A glutamate on one helix of the target is the most distinctive residue of this site: the starting binder meets it with packing, a backbone hydrogen bond and a salt bridge. Around it lie hydrophobic side chains and polar groups from strands, loops and other helices. The target is a Cupin 2 conserved barrel domain-containing protein from the Terrabacteria group, possibly one domain of it, and the binder is a 63-residue minibinder. All structures here are computed rather than measured, as is every verdict on whether an edit helps binding, harms it or leaves it alone.

Target sequence: MAAVERFVIGDAKVWFQRLDQQVHLADVLDKGSGAQMSVGFGRYGKGERNPWKVTYDEALIITKGEFTVDGPDGPVTAHAGEVIYLRANTEVLYQAGEDTELVYVTYPHWLDATEKSAEADRLTEFHPA

Starting binder: RSLESLVREKLREIGYPNAKILSMAKGNEIEIDGVKYYKVYVLIRDENGKVRFKILLIPASEQ

In silico complex, binder last:
């Protein structure tokens, strides 16, 4: 296992789709890779919404489009080159104002943390696509 | 051997012999100490109705 790795969105082989939406997530680093964080790529179609509760800290790095996280202190919007940070145990609404690509980084691993929380049943909203 | 049968064998080994597989997906290959594995992402519902998520490593030679 290399100490330093580079990933591009084309490296993602497994995409999880939320319900029937144009919301797709693909981990490129996860617990199975021996990493301490989850790292992945996200794609949201314009106008898509995803209500969620993070049980982990999350950084979202926007690489294309317009993305809003609407939490307890109101909406925070980012464009390409900008970062949104979410602290654990925050209920939010993810919203894409445009077709959006982003990188997400979570600590701890988002799938593991969600599974171990009261939010575990929410994992059934995602399926391989 | 099918991917599902390999996954069920691994689930039995880690304590989920009776879990219902809700979804599974074969992921990227990784190499550990010269041995190639495929990561398999598995969402299950255990006997108690709880949702569990597992990342299984299946040797590439068994597929």
């Amino acid at each position: 296992m290399a100490a330093v790795e580079r990933f591009v969105i084309g490296d993602a082989k497994v995409w999880f789709q939320r319900l029937d939406q144009q919301v797709h997530l693909a981990d490129v680093l996860d617990k199975g890779s021996g990493a301490q964080m989850s790292v992945g790529f996200g794609r949201y179609g314009k106008g898509e919404r995803n209500p969620w509760k993070v049980t982990y800290d999350e950084a979202l790095i926007i690489t294309k489009g317009e993305f809003t996280v609407d939490g307890p202190d109101g909406p925070v919007t980012a464009h390409a080159g900008e970062v949104i940070y979410l602290r654990a145990n925050t209920e939010v609404l993810y919203q894409a104002g445009e077709d959006t690509e982003l990188v997400y980084v979570t600590y701890p691993h988002w799938l593991d943390a969600t599974e171990k929380s009261a939010e575990a049943d929410r994992l059934t909203e995602f399926h391989p696509a | 051997r099918s991917l599902e049968s390999l996954v069920r064998e691994k689930l039995r080994e880690i304590g989920y012999p009776n879990a219902k597989i809700l979804s599974m997906a074969k992921g990227n290959e990784i190499e550990i100490d010269g041995v190639k594995y495929y990561k398999v992402y598995v969402l299950i519902r255990d006997e108690n109705g709880k949702v569990r998520f597992k990342i299984l490593l299946i040797p590439a030679s068994e597929q």

That glutamate is E115, and the binder's R52, F53 and K54 gather around it. Binder K39 and Y41 engage target D30, L43 rests on target L123 and T124, and S23 and A25 lie against target P128. Every edit is made in the binder, and each round is compared with the baseline, the best design so far.

Round 1 tries M24→I + L56→F + S61→D, and predicted affinity is essentially unchanged. Strand position 24 only grazes target P128 with either side chain, while positions 56 and 61 make no lasting contact. Binder N28 gains a hydrogen bond to the backbone of target D11, to no evident benefit. The baseline stays.

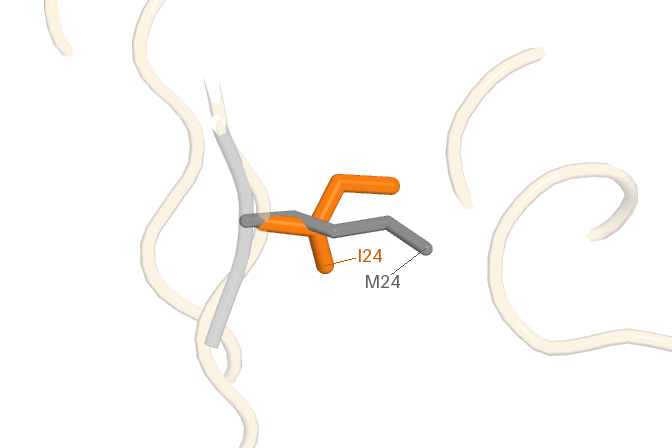
M24→I, with the old side chain in gray and the new one in orange; target residues, blue in these close-ups, are too distant to appear here. The close-ups each come from a single predicted structure, whose polar contacts are dashed; a bond that most other predictions lack is treated as absent in the text.

In round 2, K54→P + L57→H is predicted to strengthen binding, and both edits enter the baseline. Proline at loop position 54 gives up the salt bridge with target E115, but the neighboring F53 now also packs on target F16 and L123, perhaps because proline restrains the loop. On the fifth strand, L57 only brushed target G32, whereas histidine packs against it and hydrogen bonds to its backbone. Binder K39 and I55 lose their packing on that glycine. Either edit, or both, could account for the gain.

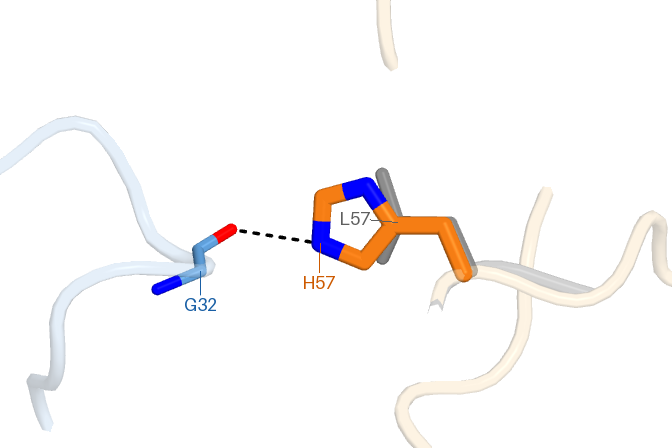
L57→H beside target G32.

Round 3 makes the single edit F53→M, and predicted affinity decreases. Methionine keeps the backbone hydrogen bond to target E115 and the packing on L111, but loses target F16 and L123. A broad, rigid ring seems to span this hydrophobic patch better than a slender, flexible chain, and F53 is retained.

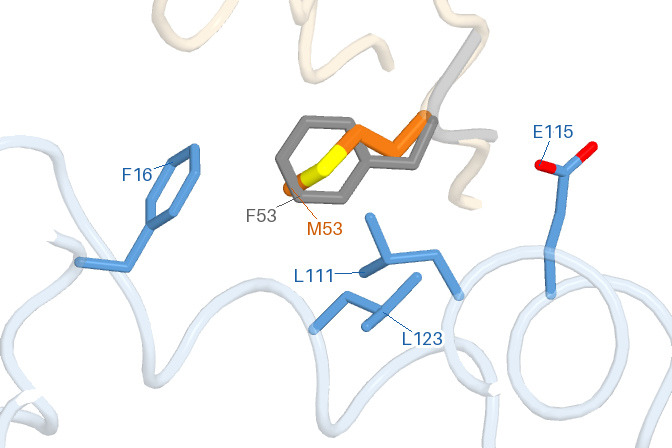
F53→M among target F16, L111, E115 and L123.

With I30→V in round 4, predicted binding hardly moves. The isoleucine, on the binder's second strand, only skims target G32, and the shorter valine makes no steady contact. So marginal a touch appears to be worth little, and the edit is not adopted.

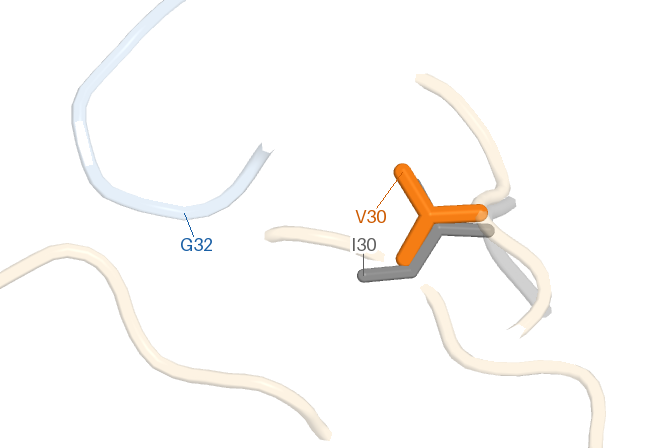
I30→V near target G32.

Round 5 introduces K39→L, which is predicted to improve binding and is carried forward. On the third strand, lysine formed a salt bridge with target D30 and a hydrogen bond to S33. Leucine gives up both and packs on target G32, while binder H57 loses its own packing there. Exposed polar contacts compete with water and restrict a flexible side chain, so they may have been worth less in this setting than a nonpolar cover for the glycine.

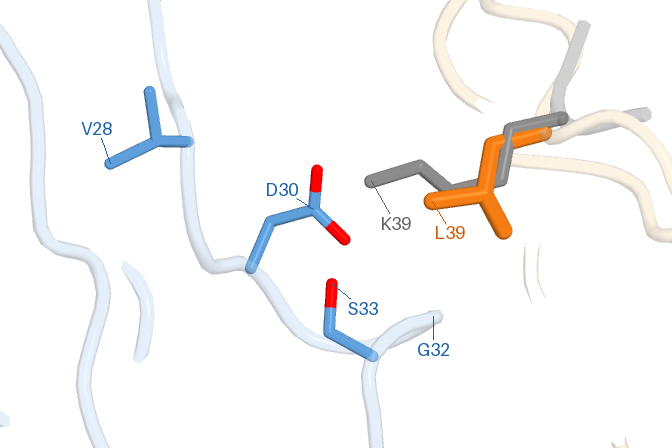
K39→L with target V28, D30, G32 and S33.

Round 6 pairs K26→Y + P59→L. Predicted affinity increases, and the pair joins the baseline. At loop position 26, lysine lightly touched target V14, and tyrosine does the same to K13 and V14. Position 59 stays off the interface. The clearer changes lie elsewhere: binder N28 hydrogen bonds to the backbone of target K13, E31 forms a backbone-to-backbone hydrogen bond with target M1, and Y41 packs on target V14 as A25 leaves it. The benefit may come from a small resettling of the binder.

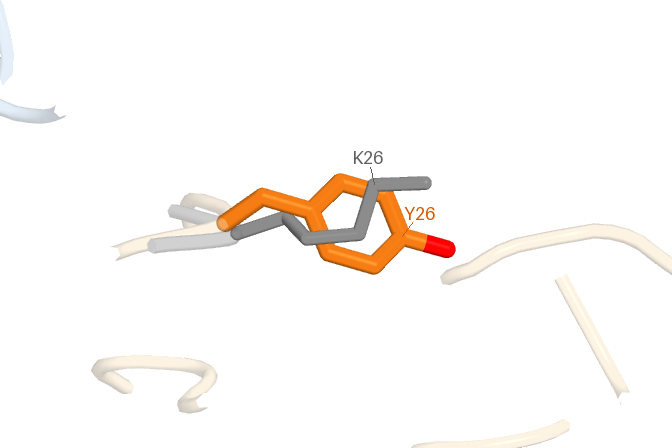
K26→Y, with no target residue near enough to be drawn.

In round 7, Y26→K + E31→L + F53→N is predicted to weaken binding and is set aside. Asparagine keeps the backbone bond to target E115 but loses all packing on target F16, L111 and L123, echoing round 3. With lysine back at 26, binder N28 loses its bond to target K13, and A25 again replaces Y41 on target V14. Leucine at 31 preserves the backbone bond to target M1. The vacated hydrophobic patch is a likely cause, though it is not isolated.

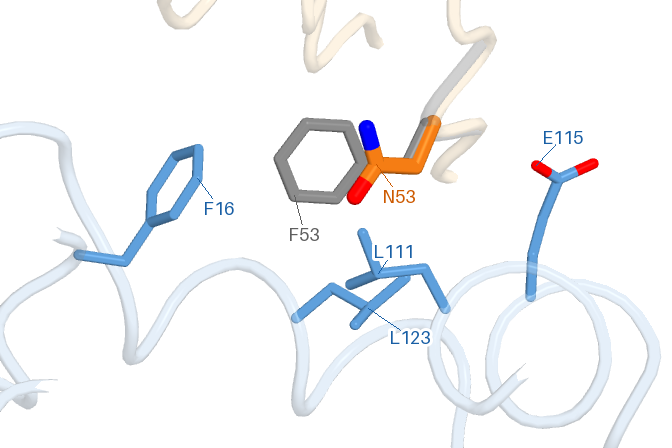
F53→N facing target F16, L111, E115 and L123.

Round 8 combines I30→V + E62→A + Q63→L and is predicted to strengthen binding, so all three are kept. Valine now brushes target M1 and S33 as well as G32, while the two terminal positions make no steady contact before or after. Binder N28 moves from target K13 to a hydrogen bond with the backbone of target D27, and Y41 lets go of target V14. These contacts do not readily explain the gain, and I30→V alone was neutral on an earlier baseline.

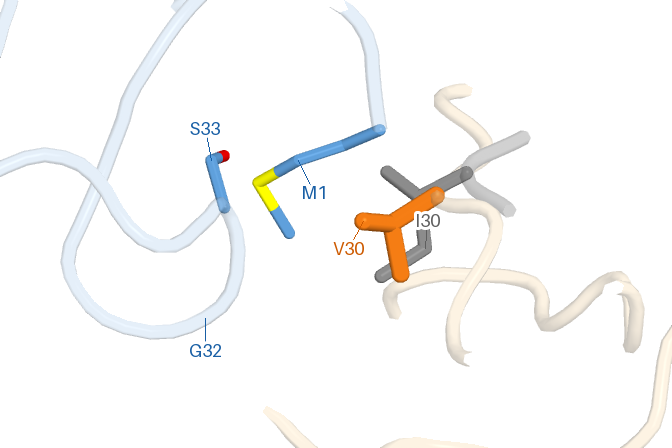
I30→V next to target M1, G32 and S33.

For Y41→E + R45→Y in round 9, predicted affinity decreases sharply, and no reliable bound arrangement emerges. Both positions lie on the third strand. In the baseline, Y41 packs on target F16 and L111, while R45 just reaches target D121 and T124. Glutamate would put a negative charge against hydrophobic residues and near target D30, a plausible but unconfirmed reason. The baseline stands.

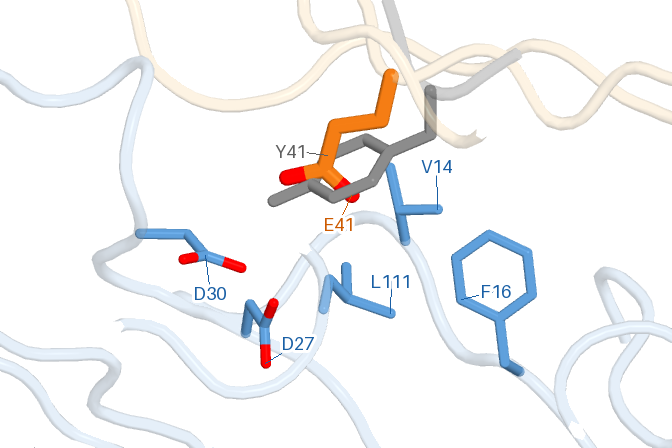
Y41→E with target V14, F16, D27, D30 and L111.

Round 10, S23→T + N28→Q, is predicted to impair binding, and neither edit is kept. Threonine packs on target P128 as serine did. The longer glutamine shifts the loop's hydrogen bond from the backbone of target D27 to that of V28. The fit may be sensitive to side-chain size, but such similar contacts leave the loss largely unexplained.

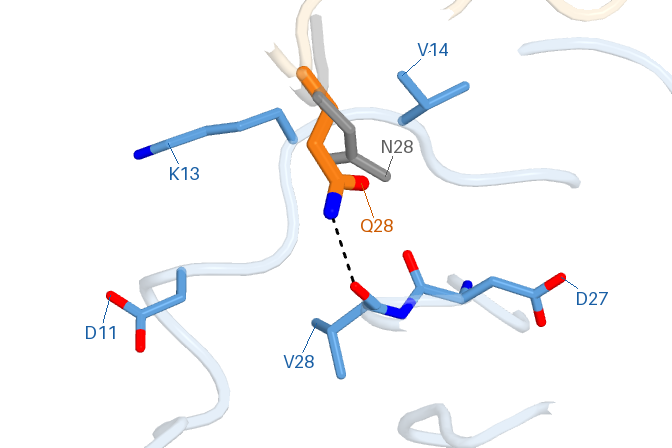
N28→Q near target K13, V14, D27 and V28.

In round 11, Y26→N + H57→F is predicted to weaken binding greatly and is discarded. Asparagine grazes target V14 much as tyrosine did. Phenylalanine packs on target G32, as histidine does in the current baseline, but cannot hydrogen bond to its backbone. The bonds from binder N28 to target D27 and from binder E31 to target M1 also disappear, and a new salt bridge between R45 and target D121 does not compensate. The loss may reflect this wider loosening.

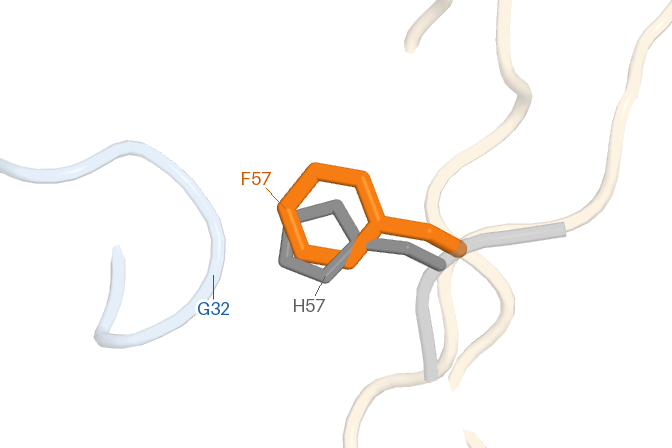
H57→F against target G32.

Round 12 tests E31→A, which leaves predicted affinity about where it was. The hydrogen bond to target M1 joins two backbones, so alanine forms it just as glutamate does. The side chain appears to add little, and the baseline is unchanged.

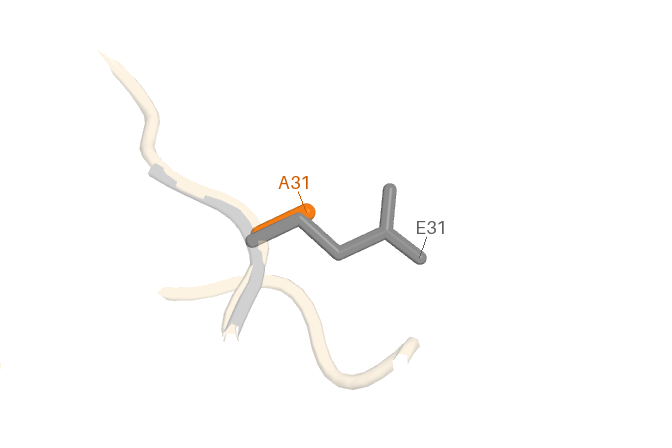
E31→A, with no target residue within drawing range.

In round 13, V35→K + L39→K + H57→L is predicted to bind about as well as the baseline, which stays. Position 35 remains out of contact. K39 recovers its salt bridge with target D30 and hydrogen bond to S33 while packing on G32. L57 also packs on target G32, without histidine's hydrogen bond. Binder N28 returns to target K13, and Y41 to target V14. These gains may offset the losses, suggesting that the preferences at 39 and 57 depend on their surroundings.

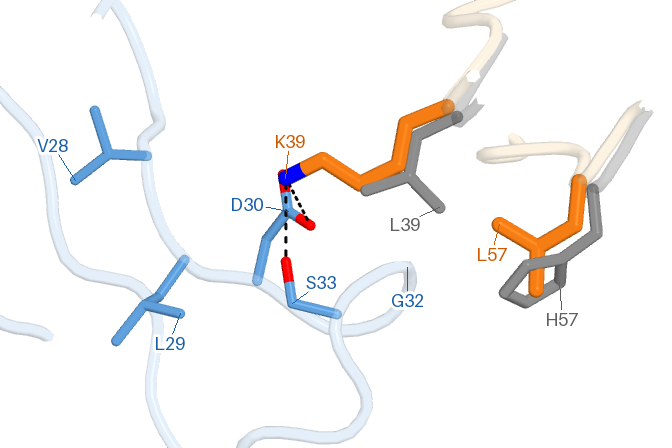
L39→K + H57→L with target V28, D30, G32 and S33.

Round 14 brings G27→T + F53→H + H57→T, and predicted affinity decreases steeply. Threonine at loop position 27 packs on target V14, which glycine only skimmed. The smaller, more polar ring of H53 keeps target L111 and the backbone bond to E115 but loses F16 and L123. T57 no longer holds target G32, and the binder's hydrogen bonds to target D27 and M1 vanish. With so much disturbed, no single edit can be blamed, and none is kept.

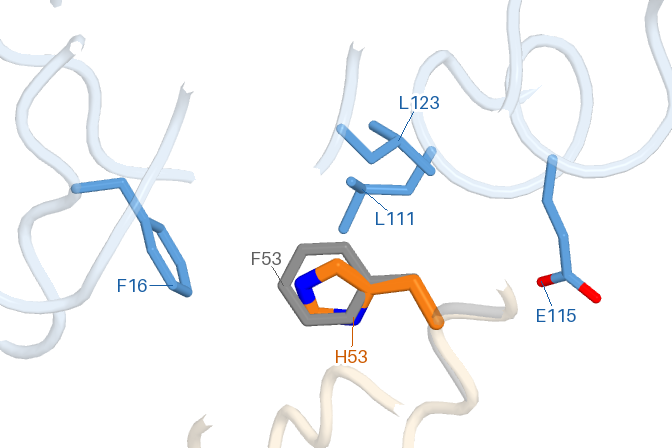
F53→H amid target F16, L111, E115 and L123.

In round 15, L22→F + L43→F + R52→L is predicted to impair binding severely, and the baseline holds. F22 turns a glancing touch on target T124 into packing. F43 keeps target L123 but trades T124 for F16. On the fourth strand, L52 still packs on target E115 but lacks the salt bridge that arginine makes in the baseline. The lost charge pair and crowding by the new rings are both possible causes.

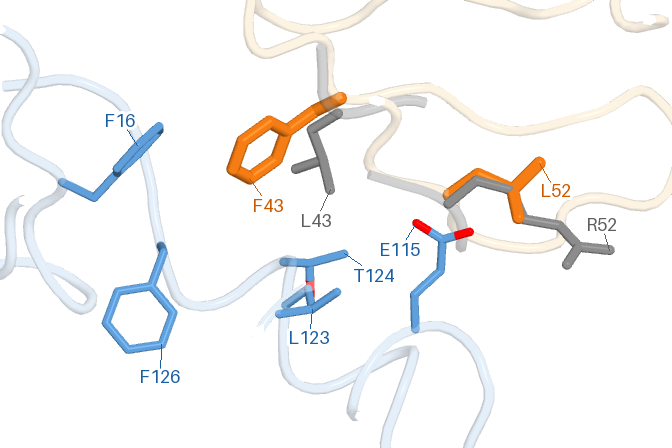
L43→F + R52→L with target F16, E115, L123, T124 and F126.

With A25→H + V51→I + P54→Y in round 16, predicted affinity decreases markedly, and the complex cannot be modelled with confidence. In the baseline, A25 sits on target P128, V51 nestles against target A120, D121 and T124, and P54 barely reaches target E115. Every replacement is larger, so crowding is conceivable, but there are no dependable new contacts to show it. The edits are dropped.

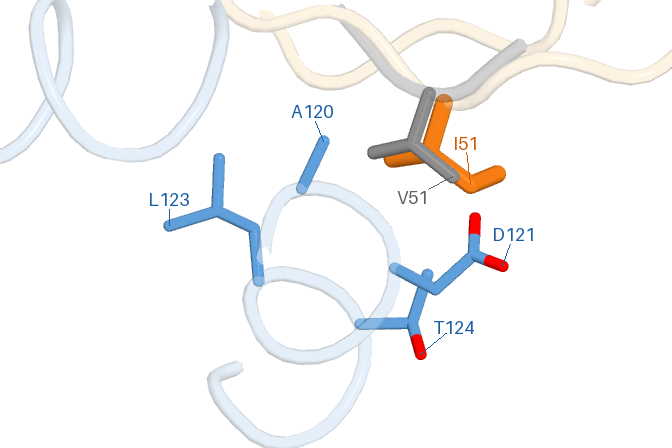
V51→I, laid onto the earlier design's pose, with target A120, D121, L123 and T124.

Round 17 tries E31→K + Y41→W, which is predicted to weaken binding and is not retained. Tryptophan stays on target F16 but exchanges L111 for V14. K31 only brushes target M1, without the backbone bond, and binder R52 loses its salt bridge with target E115. The bulkier ring may nudge the binder out of register, although the lysine could also contribute.

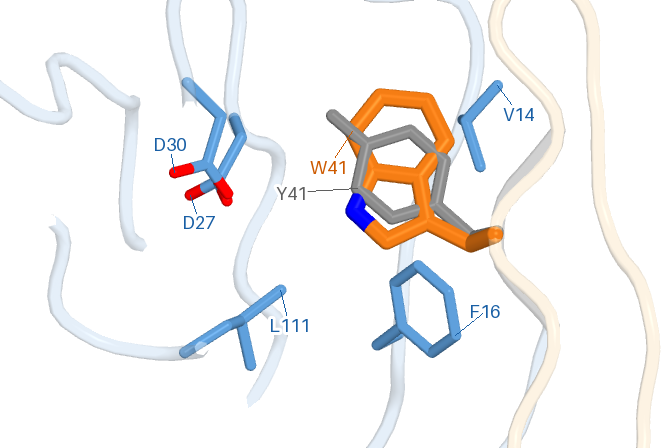
Y41→W with target V14, F16, D27, D30 and L111.

In round 18, G27→A + R52→S causes a large decrease in predicted affinity, leaving the baseline in place. Alanine packs on target K13 and V14, which glycine hardly touched, but the adjacent N28 loses its bond to target D27, as it did in round 14. The loop may need glycine's conformational freedom. Serine packs on and hydrogen bonds to target E115, yet offers no complementary charge.

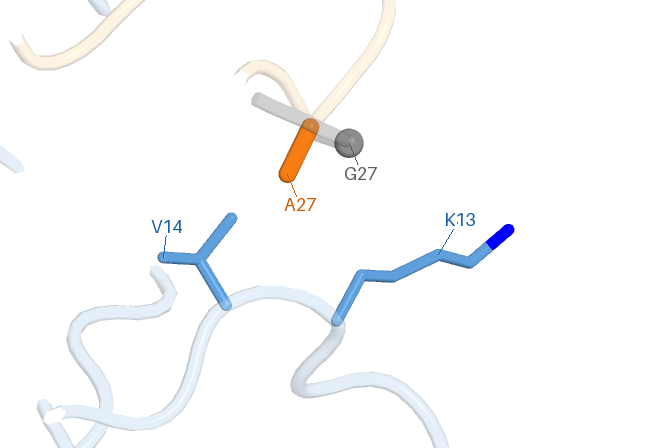
G27→A beside target K13 and V14.

Round 19, L22→E + E31→L + Y41→R, is predicted to impair binding heavily and is also left behind. Arginine forms salt bridges with target D30 and D112 and keeps L111, but gives up F16, which binder A25 now contacts. E22 loses the light touch on target T124, L31 loses the backbone bond to target M1, and binder R52 loses its salt bridge with target E115. The new charge pairs apparently do not repay the lost aromatic packing and other bonds.

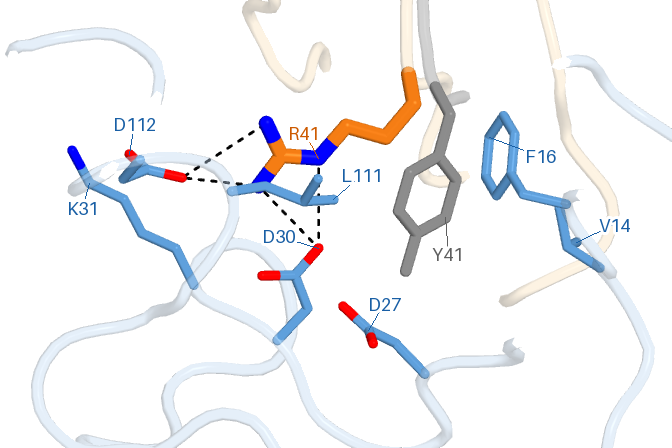
Y41→R with target F16, D27, D30, L111 and D112.

The best design overall is the one from round 8, carrying K26→Y + I30→V + K39→L + K54→P + L57→H + P59→L + E62→A + Q63→L. Its predicted binding is far stronger than that of the starting design, and its interface is modelled with confidence.

Final binder: RSLESLVREKLREIGYPNAKILSMAYGNEVEIDGVKYYLVYVLIRDENGKVRFPILHILASAL

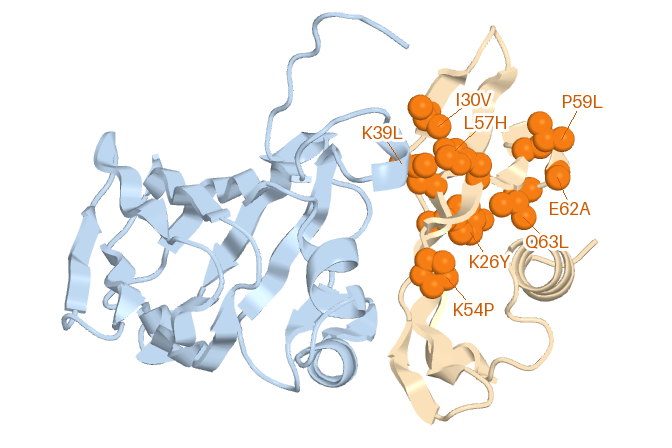
The whole final complex, with the target in pale blue, the binder in pale orange and the side chains that differ from the start as orange spheres.

The predictions favor a binder that covers the target's hydrophobic patch of F16, L111 and L123 with phenylalanine at 53 and tyrosine at 41. The evidence is most direct at 53, where methionine alone lowers predicted affinity. Beside these rings, the favored design places leucine at 43 on target L123 and T124, valine at 51 against target A120, D121 and T124, and small residues at 23 and 25 on target P128. Target E115 is best met by arginine at 52 and the backbone of 53, while proline can replace the lysine at 54.

Around target G32, the predictions favor leucine at 39 and a hydrogen-bonding histidine at 57, although a variant with lysine and leucine there does about as well. Glycine at 27 and asparagine at 28 suit the loop that reaches the backbone of target D27, and position 31 contributes mainly through its own backbone, bonded to target M1.

The changes to avoid, most of them seen only in combination, are smaller or polar residues at 53, charge or extra bulk at 41, loss of the positive charge at 52, a side chain at 27, and larger residues at 25, 43 and 51. Added salt bridges are not predicted to make up for lost packing on the hydrophobic patch.